# Mutating a minibinder against a winged helix-turn-helix protein

The target is a winged helix-turn-helix domain-containing protein from Pseudomonadota.

Target sequence: MPNASYQPSMALREHMLNGERVSLLEAMLLFGVQNPNAEFDRIKKDGFLIKSDRVPMAKILRRINEYAVCKPPEQLPIREIQMTEYWISR

Starting binder: GLSREEAAIRRIAAFIERLGVPEIEELLARDLPGLHPDEIAELARSVLEYLRSDGFERLVEAARRLR

In silico complex, binder last:
Amino acid sequence: MPNASYQPSMALREHMLNGERVSLLEAMLLFGVQNPNAEFDRIKKDGFLIKSDRVPMAKILRRINEYAVCKPPEQLPIREIQMTEYWISR
Amino acid sequence: GLSREEAAIRRIAAFIERLGVPEIEELLARDLPGLHPDEIAELARSVLEYLRSDGFERLVEAARRLR
């Protein structure tokens, strides 16, 4: 029965431990994590290495759109704007 | 009762409904240091407006795909 509840930070960690990359926006919007950096800090304290890379916003939005249709404003240059994605290093 | 996946989506949707523009702005400003604050605020507003317009319903439908 204890596994019936949803814990956002644990869900985010499990997602990343499966090798998935995540942006701060995705952590908040798709997992409900209010402070993703606090969870990243906890992951580091547990001995894992968090890596990051700059990627086009379009990549992040495409990933979000697998779950929720997100149509960015027309004036926003999503292919040129860079965002950060994070992952747990092997 | 709701499945675990449906419960998660409902909690996430409720969290999104409580999000304000300042929370999204702060997160985006950290990630987009080259954008002017007015551009960040416009982006945050657009993301929240879009997600609230049909994001909850889409999240519920996406719950059928969660593993």

All structures and binding effects described here come from computational prediction, not laboratory measurement.

## F to V at position 15, Y to W at 50, A to E at 62, R to Q at 67

What happens when one binder aromatic goes and another grows?

Prediction: The mutant is predicted to bind worse than the starting design, our reference. There, binder F15 lies against target M28, G32 and Q34, and binder Y50 hydrogen-bonds to the target backbone. The mutant cannot be placed reliably, so its contacts are unknown.

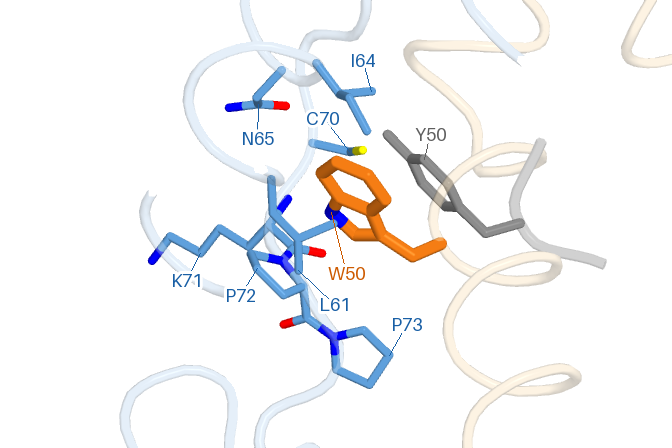
Y to W at position 50, with the old side chain gray, the new one orange, and target residues including L61, C70 and P73 blue. Only one of the repeated predictions is pictured each time, with dashes for its possible hydrogen bonds; some don't hold up in repeat predictions, and the text doesn't count them.

## R to V at position 4, R to I at 11, L to M at 27, L to I at 43

Does a more hydrophobic helix 1 suit this target?

Prediction: Computed binding goes down. The reference's R11 hydrogen-bonds to the backbone of target Y6, which an isoleucine side chain cannot do. That may contribute, but the new arrangement is uncertain.

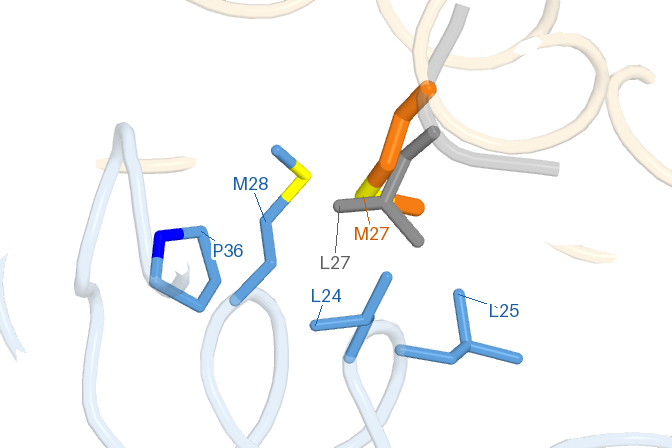
L to M at position 27, overlaid on the reference pose beside target L24, L25 and M28.

## F to W at position 15, L to F at 27, R to K at 30, L to K at 32

How do larger rings in helices 1 and 2 fare alongside two lysines?

Prediction: This mutant comes out behind, with no dependable pose. Binder L27 normally nestles among target L24, L25, M28 and P36, where a rigid ring might fit poorly.

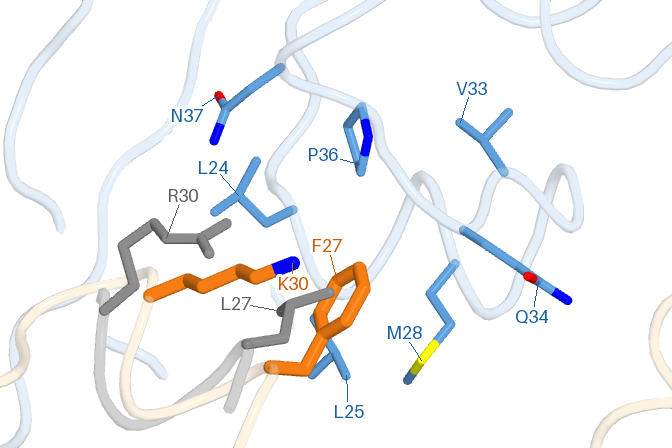
L to F at position 27 and R to K at 30, near target L24, M28 and N37.

## I to Y at position 12, L to W at 27, V to L at 47, R to I at 58

What follows from a mutation in every helix?

Prediction: The set is predicted to destabilize the complex. In the reference, I12 meets target Y6, L30 and F31. Added bulk could crowd this hydrophobic patch, although the model is too unsure of the binding mode to show it.

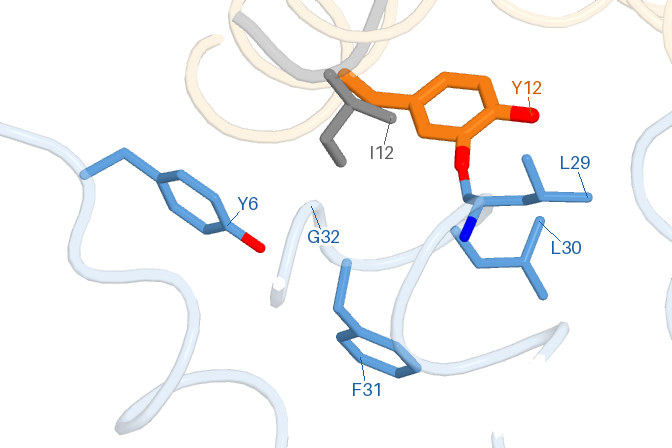
I to Y at position 12, beside target Y6, L30 and F31.

## L to V at position 27, L to K at 32, S to A at 46, L to F at 66

Suppose position 27 shrinks instead: which way does binding move?

Prediction: Computed binding falls, and the binder's placement becomes unclear. Valine may not reach the target leucines that binder L27 touches, while lysine adds charge where binder L32 rests on target M83.

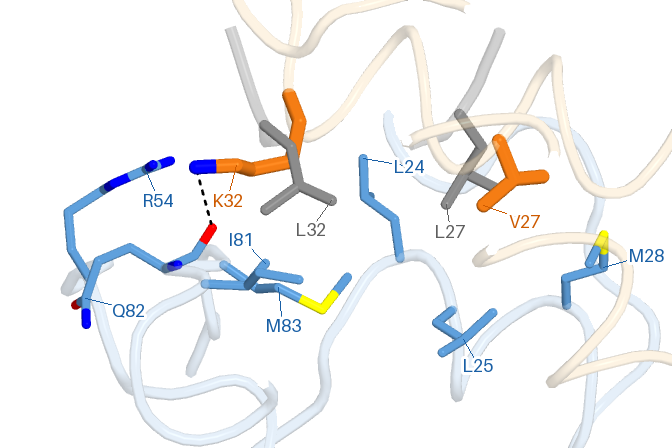
L to K at position 32 and L to V at 27, with target L24, M28 and M83.

## E to I at position 23, L to F at 27, L to K at 32, L to A at 43

Do binder F27 and K32 behave differently in new company?

Prediction: The combination is predicted to be deleterious. Alanine could forfeit the contact between binder L43 and target L76, but without a trustworthy pose the cause stays open.

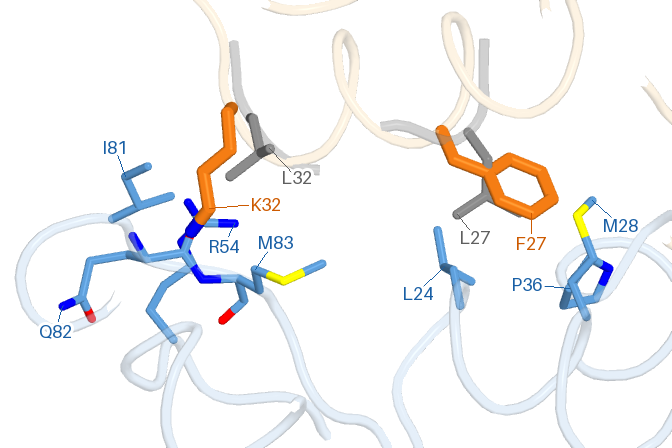
L to F at position 27 and L to K at 32, overlaid on the reference pose near target M28 and M83.

## L to R at position 19, L to H at 27, D to L at 31, Y to F at 50

What if two positions become more polar and two less?

Prediction: The mutant is predicted to bind worse. The reference's D31 forms a salt bridge with target R54 and hydrogen-bonds to target T84. Leucine's side chain can do neither, a plausible cost, though the new contacts are unresolved.

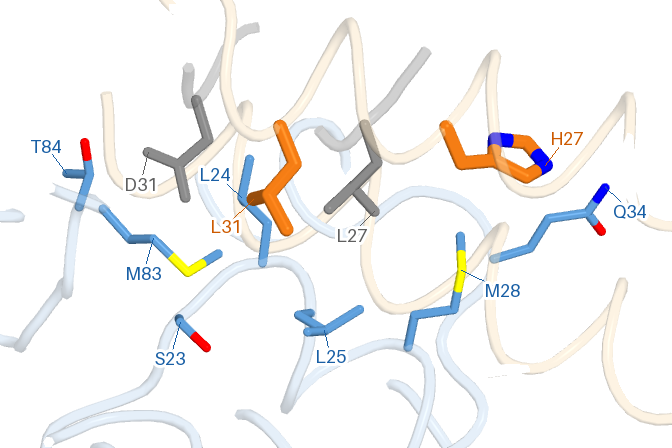
D to L at position 31 and L to H at 27, overlaid on the reference pose near target L24, M83 and T84.

## L to F at position 28, L to V at 43

Can helix 2 gain bulk while helix 3 sheds some?

Prediction: The pair comes out behind the reference, still the starting design. Binder L28 only grazes target M83, and binder L43 leans on target L76. No reliable pose emerges to explain the decline.

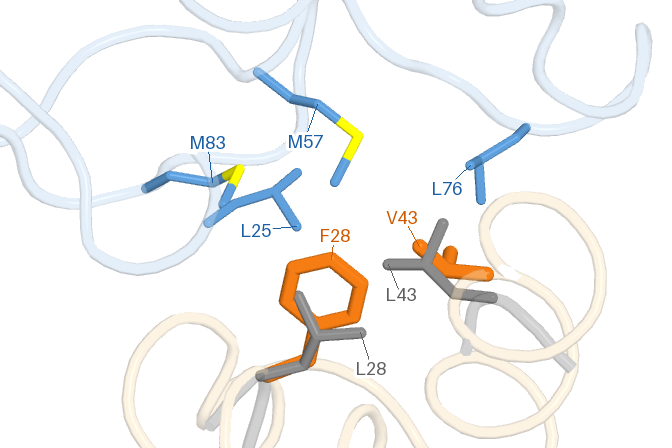
L to V at position 43 and L to F at 28, with target L76 and M83.

## F to V at position 15, L to N at 32, E to R at 39, D to E at 54

What comes of a set that puts an amide in the loop after helix 2?

Prediction: The mutant is predicted to bind far better and becomes the reference. Where binder L32 touched target M83, N32 hydrogen-bonds to the backbone of target Q82. Binder V15 keeps phenylalanine's partners, while R39 and E54 make little or no contact.

The binder also shifts, bringing its R4 onto target Y6 and its L43 from target L76 to P77. The neutral amide may anchor the loop, but no mutation is tested alone.

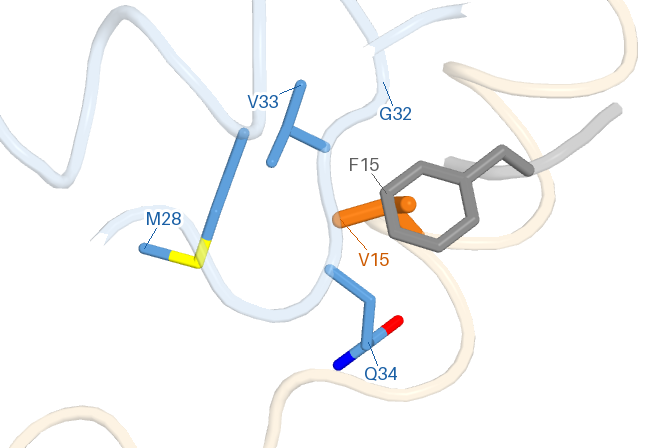
F to V at position 15, against target M28, G32 and Q34.

## A to I at position 7, R to Q at 11, L to Y at 43, G to D at 55

How does the new reference respond to larger residues at 7 and 43?

Prediction: Computed binding drops sharply. Binder I7 and Y43 touch more of the target, but Q11 lacks arginine's hydrogen bond to the backbone of target G32, and binder Y50 loses its bond to target N65. Extra packing apparently fails to compensate.

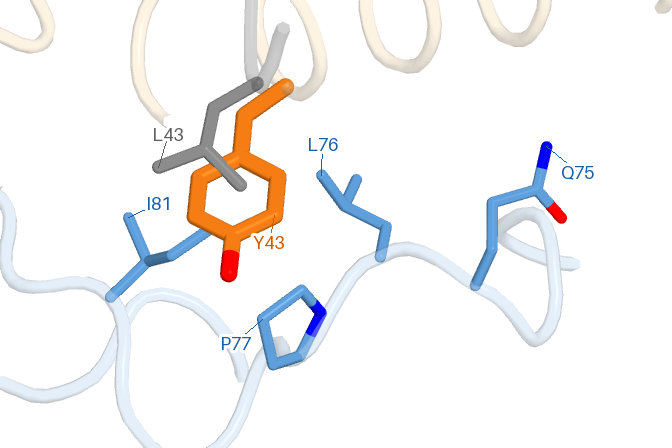
L to Y at position 43, beside target L76, P77 and I81.

## R to L at position 4, V to A at 15

What does trimming two side chains on helix 1 do?

Prediction: It is predicted to destabilize the complex greatly. Binder L4 loses arginine's contact with target Y6, and A15 meets target L29 instead of M28, G32 and Q34. Binder A8 and R11 also lose contacts, suggesting the whole helix sits less snugly.

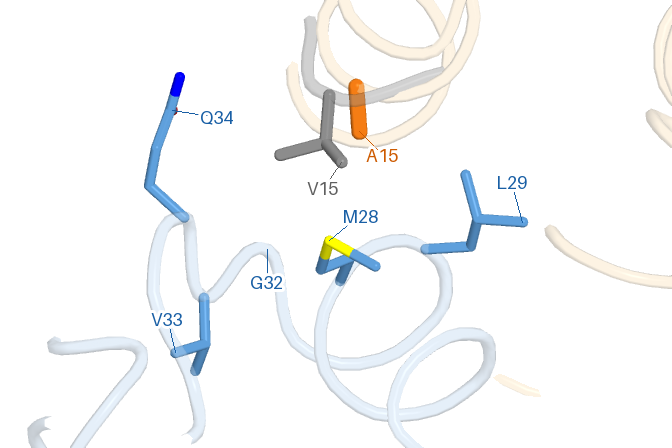
V to A at position 15, near target M28, L29 and G32.

## A to G at position 7, R to M at 39

Do glycine in helix 1 and methionine in helix 3 make a difference?

Prediction: The mutant is predicted to bind worse. Both original residues merely brush the target, yet contacts vanish elsewhere, including binder R11 on target G32. Glycine's flexibility may loosen helix 1.

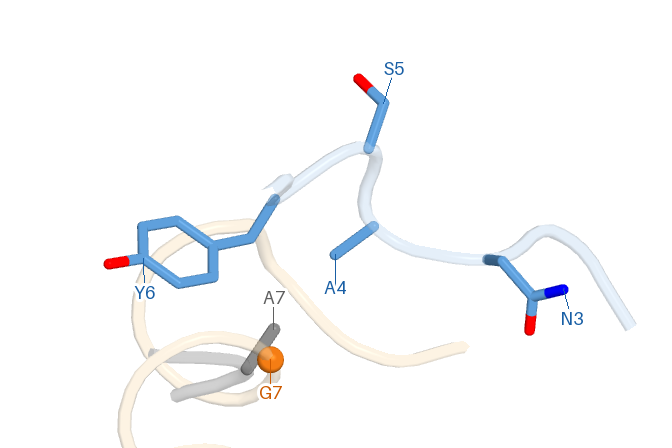
A to G at position 7, beside target S5 and Y6.

## Y to W at position 50, L to I at 51

What about changing two neighbors in helix 3?

Prediction: Computed binding goes up, making this mutant the reference. Binder W50 keeps target L61, C70, P72 and P73 as partners but gives up tyrosine's hydrogen bond to target N65. Binder I51 stays on target L29.

The broader ring may cover this largely nonpolar patch better, though the contacts alone do not explain the gain. Tryptophan also appears in the first, losing mutant, so context may matter.

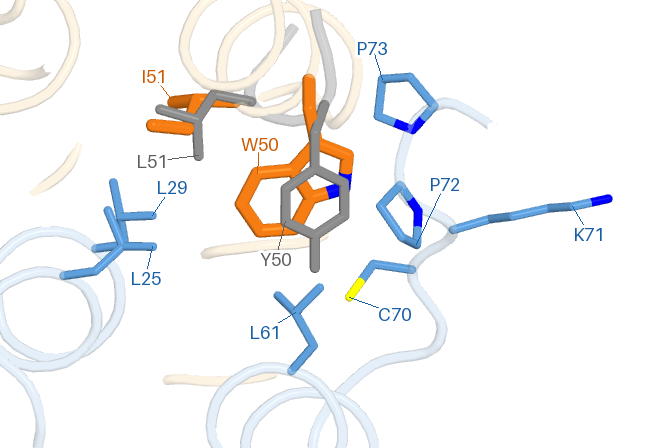
Y to W at position 50 and L to I at 51, with target L29, L61 and P73.

## A to Q at position 7, I to R at 12, I to L at 24, G to Y at 55

How are long polar residues in helix 1 and a ring in helix 4 received?

Prediction: Together the mutations are predicted to be beneficial, and all pass into the reference. Binder I12 only packed against target L29 and L30, whereas R12 hydrogen-bonds to their backbone and lies along target L30, F31 and G32. Binder Q7 bonds to the backbone of target Y6.

Binder Y55 gains target C70, binder L24 stays off the interface, and binder A62 leaves target Y67. Satisfying exposed backbone groups plausibly helps, though the credit cannot be divided.

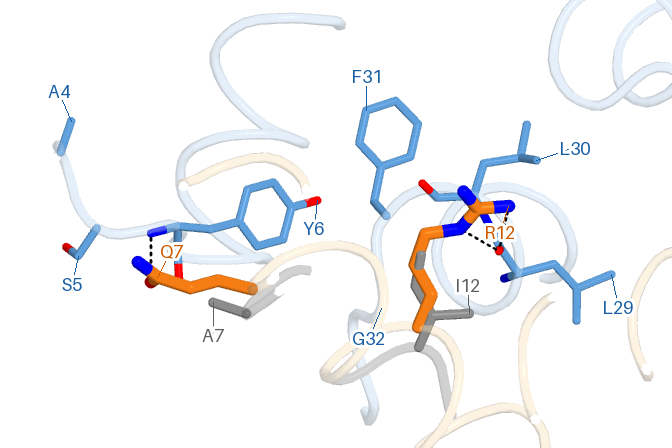
I to R at position 12 and A to Q at 7, with target Y6, L29 and L30.

## I to M at position 16, R to Y at 18, N to Y at 32, R to I at 39

What if tyrosine takes the loop position while two arginines go?

Prediction: The mutant comes out far behind and has no credible pose. Losing the bond from binder N32 to the backbone of target Q82 is one possible cause; disturbing binder I16 on target L29 is another.

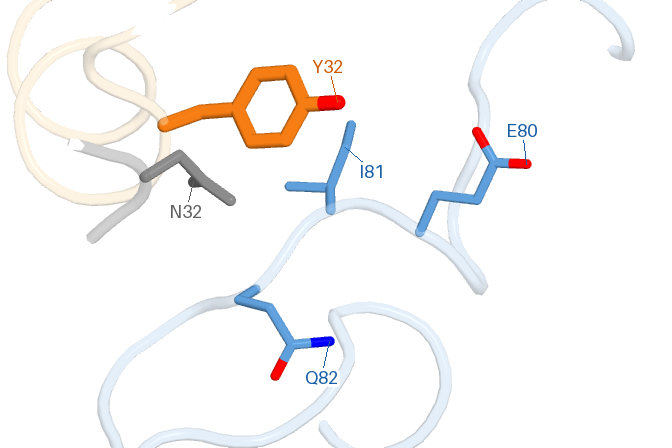
N to Y at position 32, near target E80, I81 and Q82.

## R to F at position 12, V to I at 15, L to K at 19, L to K at 43

Can positive charge move from position 12 to positions 19 and 43?

Prediction: This set is predicted to be strongly deleterious. Phenylalanine cannot supply arginine's hydrogen bonds, and lysines replace leucines that cover target M28, P77 and I81. Either could matter, but the mutant's geometry is uncertain.

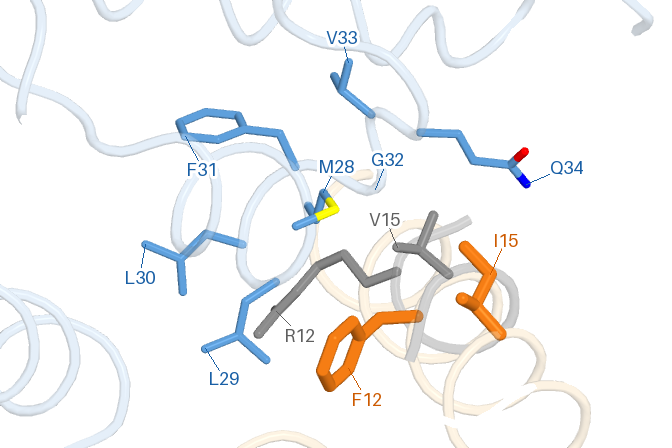
R to F at position 12 and V to I at 15, with target M28, L30 and G32.

## D to M at position 31, I to L at 51

What happens when helix 2 swaps an acid for methionine and position 51 reverts?

Prediction: Computed binding falls steeply. Binder M31 touches target L24 and M83 but loses aspartate's hydrogen bonds to target R54 and T84. Since binder L51 still meets target L29, position 31 is the likelier cause.

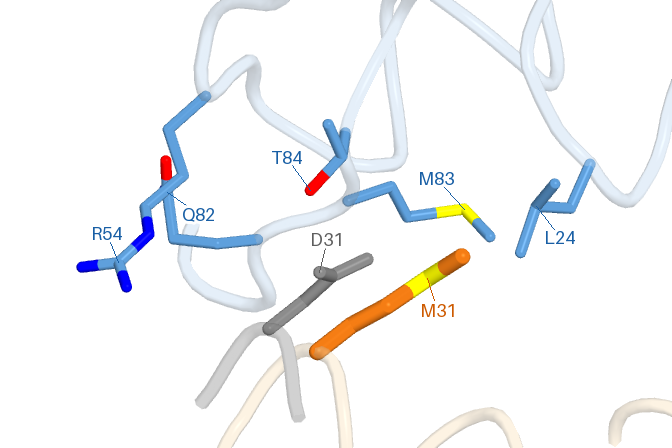
D to M at position 31, among target R54, M83 and T84.

## R to K at position 4, R to F at 11, R to W at 12, P to R at 33

How do aromatics compare with the adjacent arginines of helix 1?

Prediction: The mutant is predicted to bind far worse. Binder F11 retains target Y6 and P8, but W12 loses the bond to target L29 and the contact with G32. Binder K4 lets go of target A4, and removing proline may also relax the binder's loop.

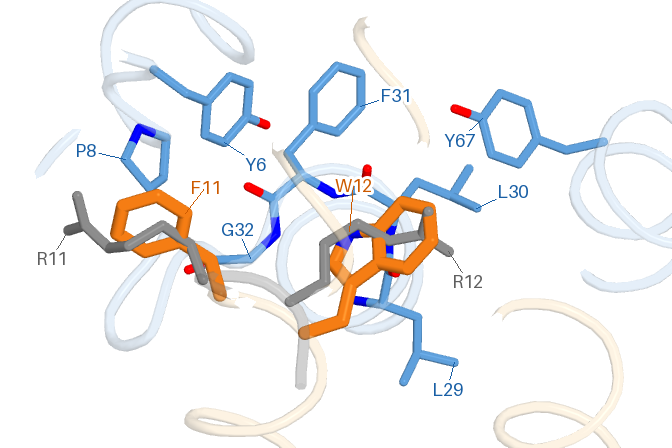
R to W at position 12 and R to F at 11, with target Y6, P8 and L30.

## R to I at position 4, L to W at 27, R to D at 30, P to Y at 33

Which way do new rings and a charge reversal around helix 2 tip the balance?

Prediction: The mutant comes out behind. Binder W27 exchanges target M83 for L24, L25 and M28, I4 keeps target Y6, and D30 and Y33 contribute little or no contact. These changes offer no clear explanation.

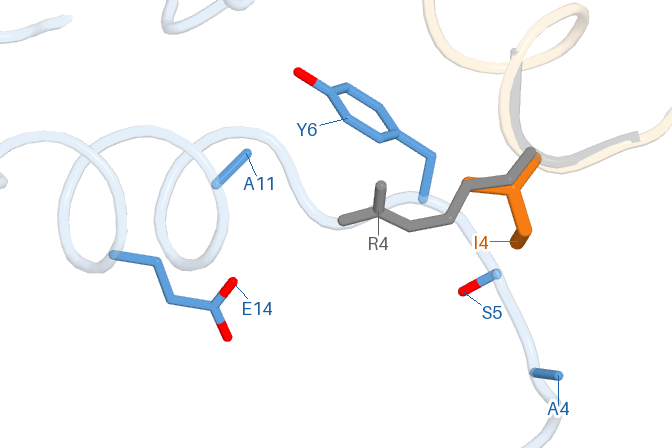
R to I at position 4, beside target A4, S5 and Y6.

## What this target wants from a binder

The best design is predicted to bind far better than the start. It carries the new residues Q7, R12, V15, L24, N32, R39, W50, I51, E54 and Y55.

Final sequence: GLSREEQAIRRRAAVIERLGVPELEELLARDNPGLHPDRIAELARSVLEWIRSEYFERLVEAARRLR

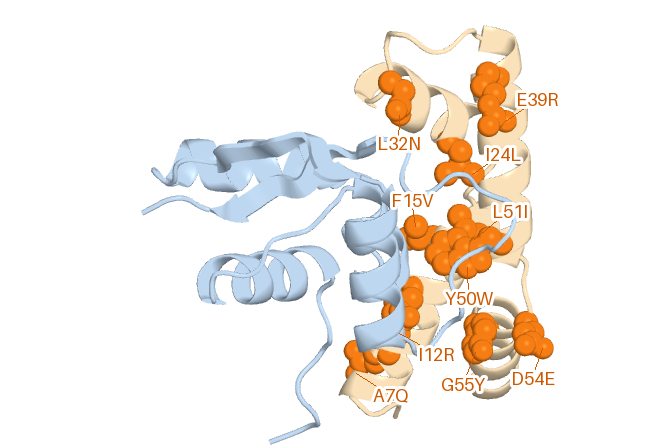
The final complex, with the target pale blue, the binder pale orange and side chains that differ from the start as orange spheres.

The predictions favor polar side chains that reach the target's backbone: binder D31 at target T84, N32 at target Q82, R12 at target L29 and L30, and Q7 at target Y6. They also favor keeping binder R4 and R11 along target Y6.

Around these bonds, they favor hydrophobic packing: a compact V15 by target M28, L43 on target P77 and I81, I51 on target L29, and a broad aromatic, W50, among target L61, I64, C70 and P73.

They disfavor hydrophobic or aromatic replacements for binder R4, R11, R12, D31 and N32, as well as alanine at 15, and every mutant altering binder L27 or L43 comes out behind. Because the mutations always arrive in groups, each single-position preference remains an inference.